# Editing an Antibody Fv Against a Cro/C1-Type Helix-Turn-Helix Protein

The target was a Butyrivibrio protein containing a Cro/C1-type helix-turn-helix DNA-binding domain, and the sequence used may represent only part of it.

Target: MNVGEKIGYYAKQKKVTLRRLASESGINYNTLYAIVSRNSNRVSDENIKSIAKVLGIPAEDLETDTPLREVAELSDAELKLSATINSIVGLSTGKDKEDKLYLINSFLEAQSALISDCYNAMKR

The site comprised helical surface from Glu5 to Arg38 and the adjoining loop from Asn39 to Arg42. The binder was an antibody Fv, whose residues are marked VH or VL and numbered sequentially along each chain.

Starting Fv: VH: EVQLQQSGAELVRPGASVKLSCKASGYTFTKYNMHWVKQTPVHGLEWIGAIITRFLLTVYNQKFKGKATLTADISSTTAYMELRSLTSEDSAVYFCISINPNGSQDYWGQGTTLTVSS VL: DIVMTQSPSSLAVSAGEKVTLSCKSSQSVYDDEYDEDFLAWYQQKPGLSPTLLIYWAFTLKSGVPDRFTGSGSGTDFTLTITSVQAEDLAVYYCKQDYGDLTFGGGTKLEIK

In silico complex, binder last:
């Protein structure tokens, strides 16, 4: 598979639309559409890195010579949650990254009772 | 012989949903991308969206997001379009089009006429 | 979205006359990997599906008469019919597929 084909493969597996992929990677939507629909092999290193970051995969996984990585099948809900968590974690950069990650974790733990209540309501 | 055979004409009431089909034969289904187009006298030909059949990856015109749902079954080489919450503005001829990645070859279905009437 | 603008909206000519149809895109439809403009011309006869006449702006589809000629590049494209025949009665559409497919509004050609 070439770069364009790999982008299409991983976008499907990660349940990321091309419009969202373009928006979050900072790539013009028509350019990204052209890359995927035409199986482009001419994608800049900058665009490869940006796309890989949004997909949550190493940039080298998009390179032509890299074998496809087996991806565990996740439900739509699990994929959406993963994308949300990755977006929030992406705010944790710089010298205080570790402190920011602990703050995010503490917030999620404080929401644990609400999450449990939602699950109990679903059992009805 | 290459053929895109679309499902027959539909007469439906406002608020209903309809699922149109497009059966492909005579070529390798996963080497071409399947597109759907709406034709009306007022707006001409409008692209609804496509399926990149190799990955079953869907792409939508934002105008039709939430209106149309595109699916395909590779084993039966059949593409589907579901249109929901129908109004009189959805009355049109709908075409499926199979287009190869480099744009040098396409195949058109015969069209399906949808009439939404109370 | 790439907006496609066709002109004229309609015209009527005598058989044997030359016609020129215009199609303009709101942005370039050129793909540098292919070195081609992703611009196509279609003919739709009454009651039928569109058929491909020209792809890559000027490449004639197999089986299409050589009286049909495509030209232009970038954002300005032209379809020329050098000796209109009675069978050329149709609506002509341009389409780009560089990005999400968009079509021009069409040009209705009538034969007097």
């Amino acid at each position: 598979m070439n770069v364009g084909e790999k982008i299409g493969y991983y976008a499907k597996q990660k349940k990321v639309t091309l419009r969202r992929l373009a928006s979050e990677s900072g790539i013009n939507y028509n350019t990204l559409y052209a890359i995927v629909s035409r199986n482009s092999n001419r994608v800049s290193d900058e665009n490869i890195k940006s796309i890989a970051k949004v997909l949550g995969i190493p940039a080298e996984d998009l390179e032509t010579d890299t074998p496809l990585r087996e991806v565990a099948e996740l439900s739509d809900a699990e994929l959406k949650l993963s994308a949300t968590i990755n977006s929030i974690v992406g705010l944790s950069t710089g010298k205080d990254k570790e402190d920011k990650l602990y703050l995010i974790n503490s917030f999620l733990e404080a929401q644990s009772a609400l999450i449990s209540d939602c699950y109990n309501a679903m059992k009805r | 012989e290459v053929q895109l055979q679309q499902s027959g004409a539909e007469l439906v009431r406002p608020g209903a949903s309809v699922k149109l089909s497009c059966k492909a034969s005579g070529y390798t289904f996963t080497k071409y991308n399947m597109h759907w187009v709406k034709q009306t006298p007022v707006h001409g030909l409008e692209w609804i969206g496509a399926i990149i059949t190799r990955f079953l990856l869907t792409v939508y015109n934002q105008k039709f997001k939430g209106k149309a749902t595109l699916t395909a079954d590779i084993s039966s080489t059949t593409a589907y379009m579901e249109l929901r919450s129908l109004t009189s503005e959805d009355s049109a001829v709908y075409f499926c089009i199979s287009i190869n990645p480099n744009g040098s070859q396409d195949y058109w279905g015969q069209g399906t006429t949808l009439t939404v009437s109370s | 979205d790439i907006v496609m603008t066709q002109s004229p909206s309609s015209l009527a000519v005598s058989a044997g006359e030359k016609v020129t149809l215009s199609c303009k895109s709101s942005q370039s439809v050129y793909d540098d990997e292919y070195d081609e403009d992703f611009l196509a011309w279609y003919q739709q006869k009454p009651g039928l599906s569109p058929t491909l006449l020209i792809y890559w702006a000027f490449t004639l589809k197999s089986g299409v008469p050589d009286r049909f000629t495509g030209s232009g590049s970038g954002t300005d494209f032209t379809l020329t019919i050098t000796s209109v025949q009675a069978e050329d009665l149709a609506v002509y559409y341009c389409k780009q597929d560089y990005g999400d497919l968009t079509f021009g509004g069409g040009t209705k050609l009538e034969i007097k």

All structures and binding changes described here were computed, and none was observed experimentally. Each round was compared with the parent, the best design up to that point.

## Round 1

VH Asn33, in CDR-H1, was changed to Met. The asparagine had formed a hydrogen bond with the backbone of target Ser37.

The edit was predicted to be neutral, and the parent stayed. Methionine gave up the hydrogen bond but packed against target Tyr33 and Ser37, so added surface contact may have offset the lost polar interaction.

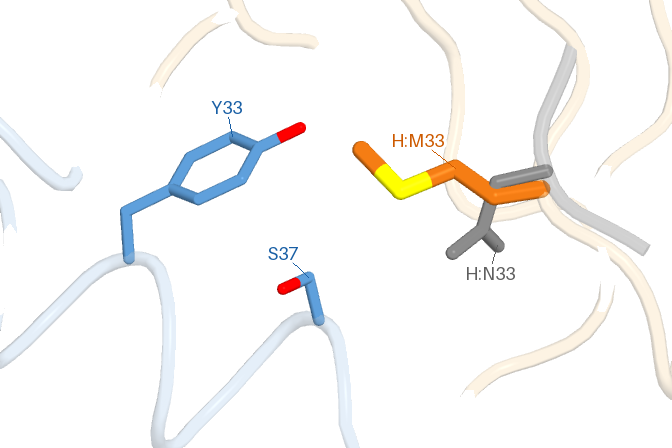
VH Asn33 to Met beside target Tyr33 and Ser37, with the old side chain in gray, the new in orange and target residues in blue. Throughout, dashed lines are the polar contacts of just the one model drawn; the text counts only contacts that most of the models share.

## Round 2

The edit was VH Asn33 to Gly, again replacing the hydrogen-bond partner of target Ser37.

Predicted affinity fell, and the edit was dropped. Glycine made no lasting contact with the target, and nearby VH Ile52 lost its packing on target Val36. Unlike methionine, glycine presumably offered nothing in exchange for the bond.

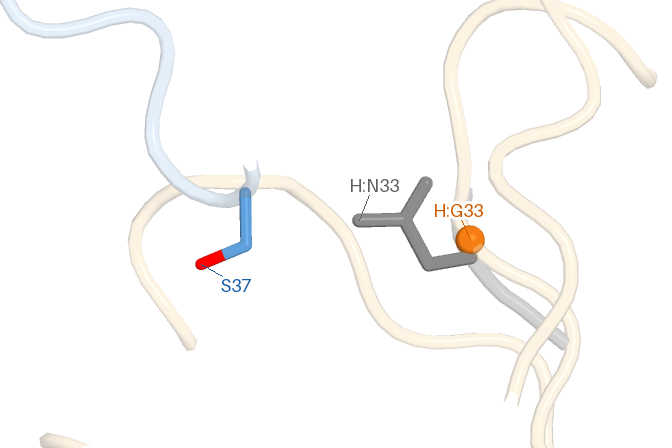
VH Asn33 to Gly near target Ser37.

## Round 3

This round combined VH Arg54 to Trp, VH Phe55 to Arg and VL Leu101 to Val. In CDR-H2, Arg54 had formed a salt bridge with target Glu5, while Phe55 had covered target Met1, Glu5, Gly8 and Tyr9. VL Leu101 had only grazed target Tyr33.

The variant was predicted to bind more weakly and was discarded. VH Trp54 packed only on target Met1, VH Arg55 only on target Tyr9, and VL Val101 remained marginal. Losing the charge pair and much of the helix coverage probably hurt, although the edits were not tested separately.

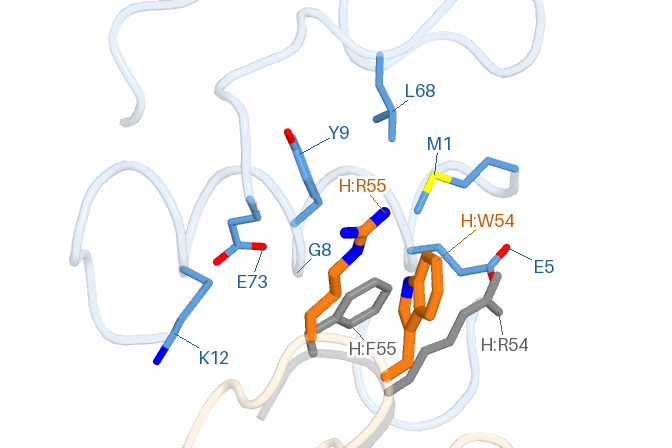
VH Arg54 to Trp and VH Phe55 to Arg, with target Met1, Glu5, Gly8, Tyr9 and Lys12.

## Round 4

The edits were VH Leu57 to Phe, VL Tyr98 to Phe and VL Gly99 to Lys. VH Leu57 had rested on target Ala11, Lys12 and Leu18. In CDR-L3, Tyr98 had packed on target Asn30 and Ala34 and bonded through its backbone to target Arg38, while Gly99 had brushed target Asn30 and Tyr33.

Predicted affinity fell sharply, so the parent was retained. VH Phe57 kept leucine's contacts and added target Gly8, but VH Leu56 lost its backbone hydrogen bond to target Lys12. VL Phe98 left target Asn30 and Ala34 to pack on Arg38, and VL Lys99 made only glancing contacts. Extra bulk may have shifted both loops, but no single edit could be blamed.

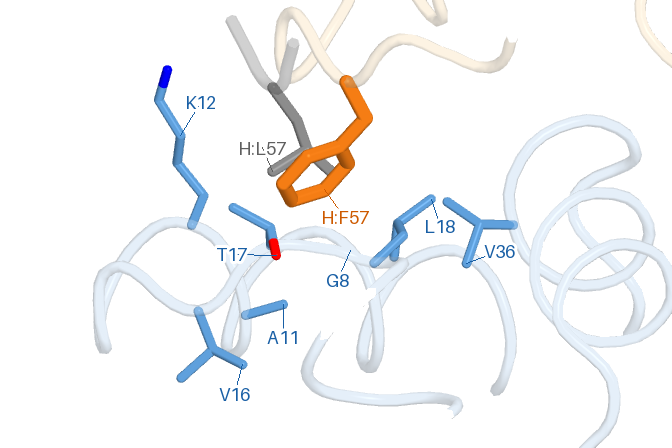
VH Leu57 to Phe among target Gly8, Ala11, Lys12 and Leu18.

## Round 5

VL Gly99, which lay lightly against target Asn30 and Tyr33, was changed to Ile alone.

This edit was predicted to be deleterious and was not kept. Isoleucine packed on target Asn30, yet across the interface VH Leu57 lost target Ala11 and Lys12. A branched side chain may have tilted the Fv, or disfavored a loop conformation open to glycine.

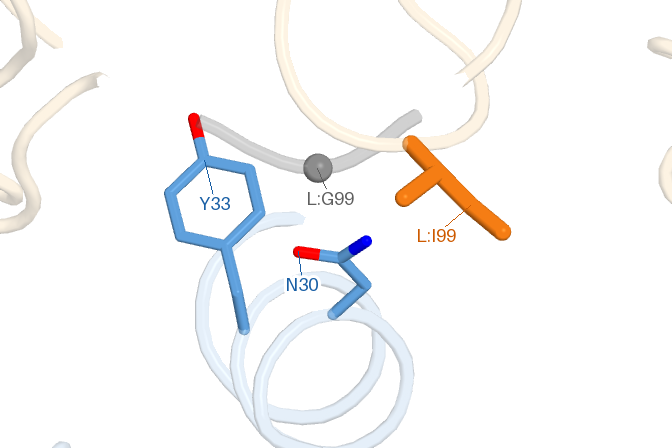
VL Gly99 to Ile beside target Asn30 and Tyr33.

## Round 6

In CDR-L1, VL Asp32 was changed to Glu. Its backbone had formed a hydrogen bond with target Arg42.

Predicted affinity was essentially unchanged, and the parent stood. Glutamate made only faint contact with target Arg42, suggesting that the original bond contributed little.

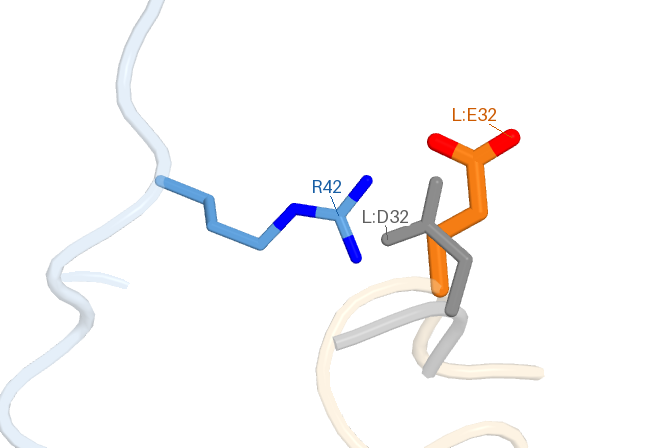
VL Asp32 to Glu near target Arg42.

## Round 7

VH Asn33, bonded to the backbone of target Ser37, was changed to His.

The variant was predicted to bind more tightly and became the parent. Histidine preserved the hydrogen bond and also packed on target Ser37. Asparagine had supplied the bond, methionine packing and glycine neither, so the polar ring probably gained by providing both. The gain came despite some lost contacts elsewhere, including that of VH Val59 with target Leu18.

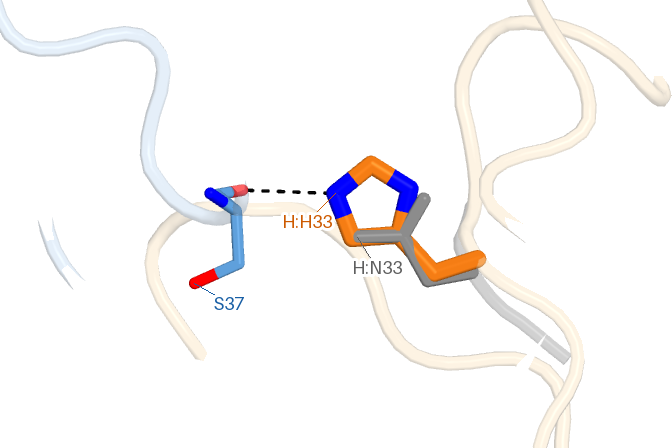
VH Asn33 to His beside target Ser37.

## Round 8

VL Asp100, in CDR-L3, was changed to Pro. The aspartate had made a salt bridge with target Arg19 and had both packed on and hydrogen-bonded to target Tyr29.

Predicted affinity rose, and the edit was carried forward. Proline surrendered both polar interactions but packed against target Tyr29 and Tyr33. Exposed salt bridges often contribute little because water competes for the charges, and contact with both aromatic rings was apparently worth more.

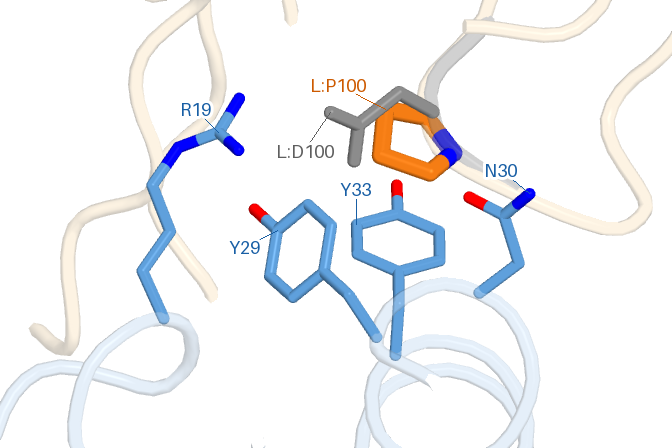
VL Asp100 to Pro, with target Arg19, Tyr29, Asn30 and Tyr33.

## Round 9

VL Pro100, seated against target Tyr29 and Tyr33, was changed to Glu.

The exchange was predicted to be neutral, so proline remained. Glutamate restored the salt bridge to target Arg19 and the hydrogen bond to target Tyr29 while still packing on both tyrosines. Proline and glutamate both reached target Tyr33, whereas aspartate had not, which suggested that this reach mattered more than charge.

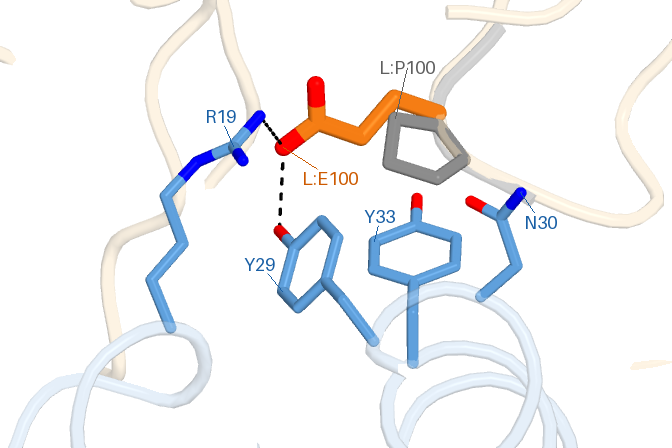
VL Pro100 to Glu, with target Arg19, Tyr29, Asn30 and Tyr33.

## Round 10

The edit was VL Phe38 to Tyr, at a CDR-L1 position that had packed on target Arg38.

Predicted affinity held about level, and the edit was not adopted. Tyrosine packed on the same arginine, and VL Glu33 gained a hydrogen bond to the backbone of target Arg42. Either ring seemed adequate, with the hydroxyl adding little.

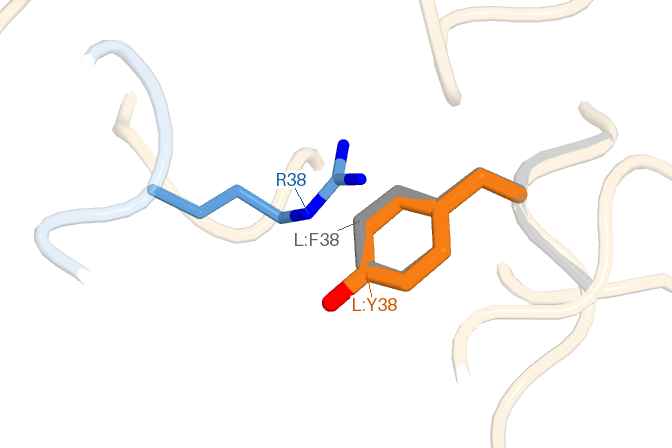
VL Phe38 to Tyr against target Arg38.

## Round 11

This round combined VH Phe55 to Ile, VH Pro101 to Ser and VL Lys61 to Asp. VH Phe55 had covered target Met1, Glu5, Gly8 and Tyr9, and VH Pro101, in CDR-H3, had packed on target Arg38. VL Lys61, in CDR-L2, had made no stable target contact.

Together the edits were predicted to be deleterious, and none was kept. VH Ile55 packed only on target Gly8, though its backbone bonded to target Lys12. VH Ser101 merely skimmed target Ser37 and Arg38, and VL Asp61 stayed clear of the target. Reduced packing at either VH position could have explained the decline.

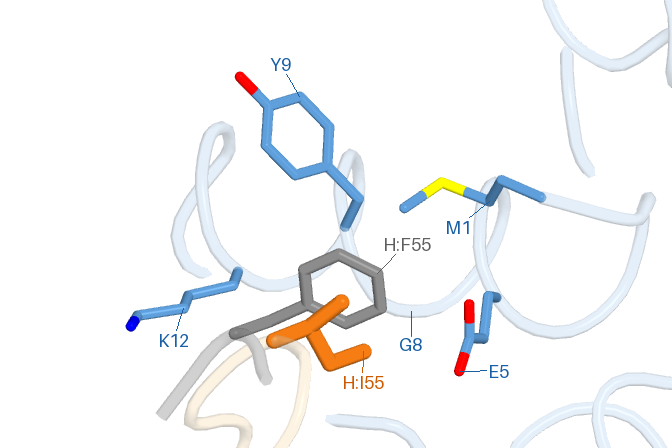
VH Phe55 to Ile, with target Met1, Glu5, Gly8, Tyr9 and Lys12.

## Round 12

VH Leu57 was changed to Gly. In this parent, the leucine had nestled among target Gly8, Ala11, Lys12 and Leu18.

The variant was predicted to bind far more weakly and was discarded. Glycine kept only a trace of contact with target Lys12, and VH Phe55 slipped off target Glu5. Leucine had probably served as a hydrophobic anchor, and removing it left this patch uncovered.

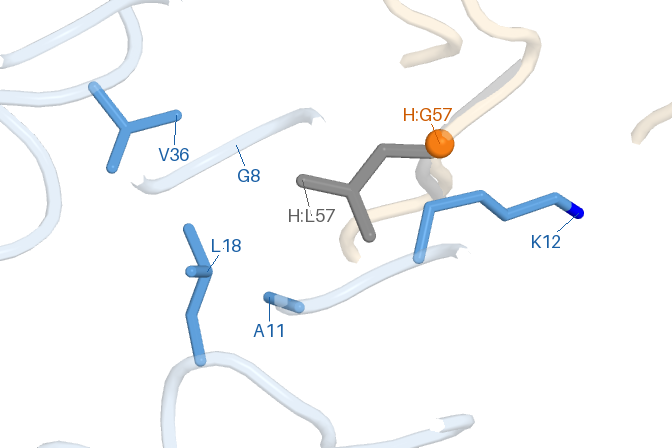
VH Leu57 to Gly among target Gly8, Ala11, Lys12, Leu18 and Val36.

## Round 13

The edits were VL Tyr34 to Asn, VL Phe38 to Leu and VL Leu101 to Arg. Both aromatic residues had packed on target Arg38, and VL Tyr34 had also bonded to its backbone. VL Leu101 had lain just within reach of target Tyr33.

Predicted affinity dropped steeply, leaving the parent in place. VL Asn34 lost touch with the target, VL Leu38 still packed on target Arg38, and VL Arg101 hydrogen-bonded to target Tyr33. VH Pro101 also lost its packing on target Arg38. Aromatic faces can stabilize arginine through cation–π interactions, so dismantling this enclosure was a plausible cause, though a buried charge at VL position 101 might also have contributed.

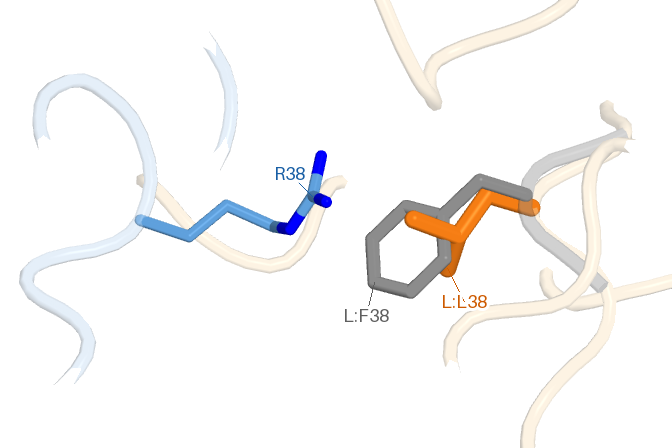
VL Phe38 to Leu against target Arg38.

## Round 14

This round combined VL Asp32 to Arg, VL Gly99 to Leu and VL Pro100 to Leu. Their respective contacts had been a backbone hydrogen bond to target Arg42, slight contact with target Asn30 and Tyr33, and packing on target Tyr29 and Tyr33.

The combination was predicted to bind more weakly and was set aside. VL Arg32 brought a positive charge close to target Arg42. Both leucines packed on target Asn30, and VL Leu100 kept target Tyr33 but lost Tyr29. Repulsion, crowding at VL position 99 and the lost aromatic contact were all possible causes.

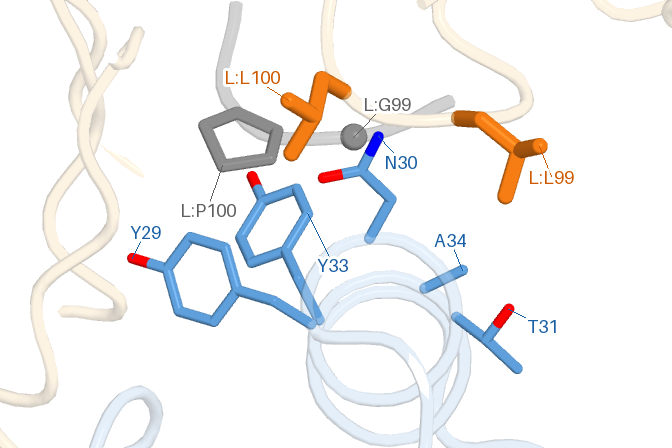
VL Gly99 to Leu and VL Pro100 to Leu, with target Tyr29, Asn30, Thr31, Tyr33 and Ala34.

## Round 15

The edits were VH Ile52 to Phe, VH Phe55 to Ile and VL Phe38 to Tyr. VH Ile52, in CDR-H2, had packed on target Val36, VH Phe55 on target Met1, Glu5, Gly8 and Tyr9, and VL Phe38 on target Arg38.

The set was predicted to be beneficial, and all three edits entered the new parent. VH Phe52 spread across target Tyr33, Val36 and Ser37, while VH Ile55 covered only target Gly8 and Tyr9. VL Tyr38 kept its arginine contact, and VL Glu33 again bonded to the backbone of target Arg42. Because VL Tyr38 alone had been predicted to be neutral, broader packing by VH Phe52 was an attractive explanation, but its effect was never separated from the others.

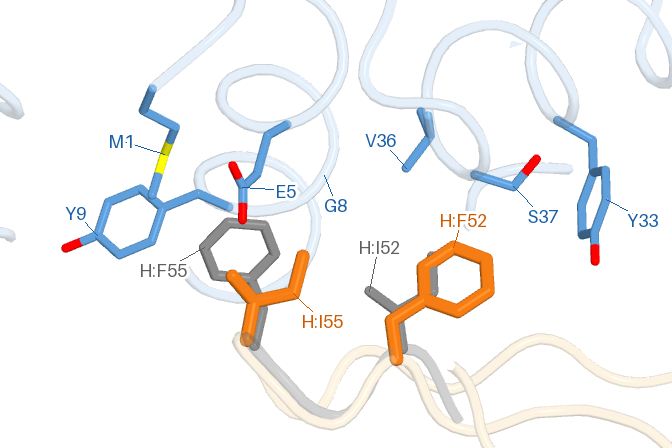
VH Ile52 to Phe and VH Phe55 to Ile, with target Met1, Glu5, Gly8, Tyr9, Tyr33, Val36 and Ser37.

## Round 16

VL Tyr34 was changed to Phe. The tyrosine had packed on target Arg38 and hydrogen-bonded to its backbone.

The edit was predicted to be neutral, and tyrosine was retained. Phenylalanine lost the bond but kept the packing. Alongside round 13, this suggested that the ring mattered more than its hydroxyl.

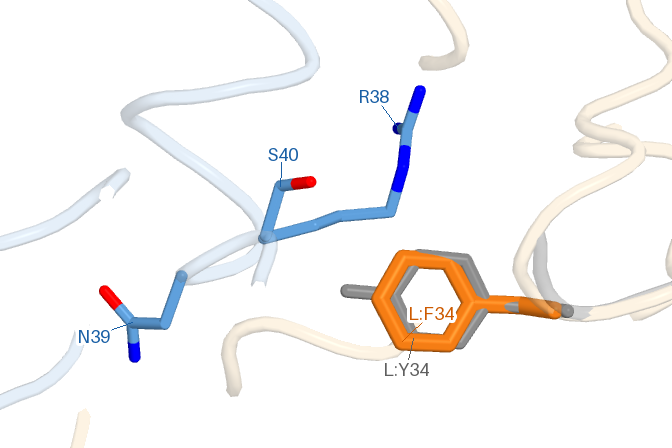
VL Tyr34 to Phe beside target Arg38, Asn39 and Ser40.

## The resulting design

The best design came from round 15. It carried VH His33, Phe52 and Ile55 with VL Tyr38 and Pro100, and was predicted to bind far more tightly than the starting Fv, with a confidently modelled interface.

Final Fv: VH: EVQLQQSGAELVRPGASVKLSCKASGYTFTKYHMHWVKQTPVHGLEWIGAIFTRILLTVYNQKFKGKATLTADISSTTAYMELRSLTSEDSAVYFCISINPNGSQDYWGQGTTLTVSS VL: DIVMTQSPSSLAVSAGEKVTLSCKSSQSVYDDEYDEDYLAWYQQKPGLSPTLLIYWAFTLKSGVPDRFTGSGSGTDFTLTITSVQAEDLAVYYCKQDYGPLTFGGGTKLEIK

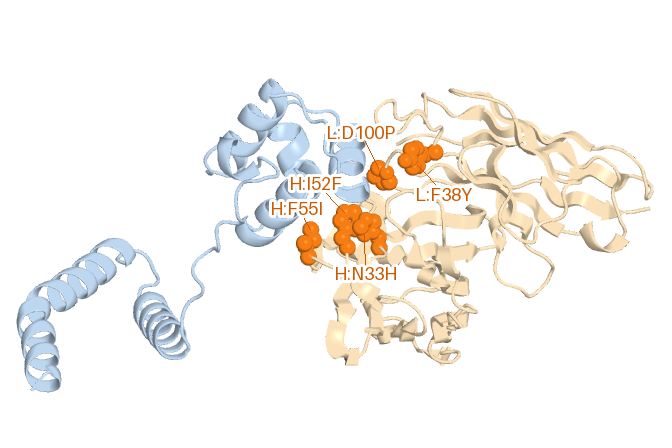
The final complex, with the target in pale blue, the Fv in pale orange and side chains that differ from the start as orange spheres.

## What the target wants from a binder

The predictions favored close packing on several patches. VH Leu57 was the clearest anchor, covering target Gly8, Lys12 and Leu18. At target Ser37, VH position 33 did best with histidine, which both bonded and packed. VL position 100 favored proline or glutamate, each spanning target Tyr29 and Tyr33. With support only from combined edits, the predictions also favored phenylalanine at VH position 52, arginine at VH position 54 opposite target Glu5, and a nonpolar residue at VH position 55.

Target Arg38 appeared to prefer an enclosure of rings: tyrosine or phenylalanine at VL positions 34 and 38, with VH Pro101 alongside. VL Asp31 supplied its countercharge and VL Glu33 bonded to the adjoining target loop, although neither was edited.

The predictions disfavored glycine at VH positions 33 and 57 and bulk in place of VL Gly99. Less certainly, they argued against stripping the rings from around target Arg38 or placing a positive charge beside target Arg42.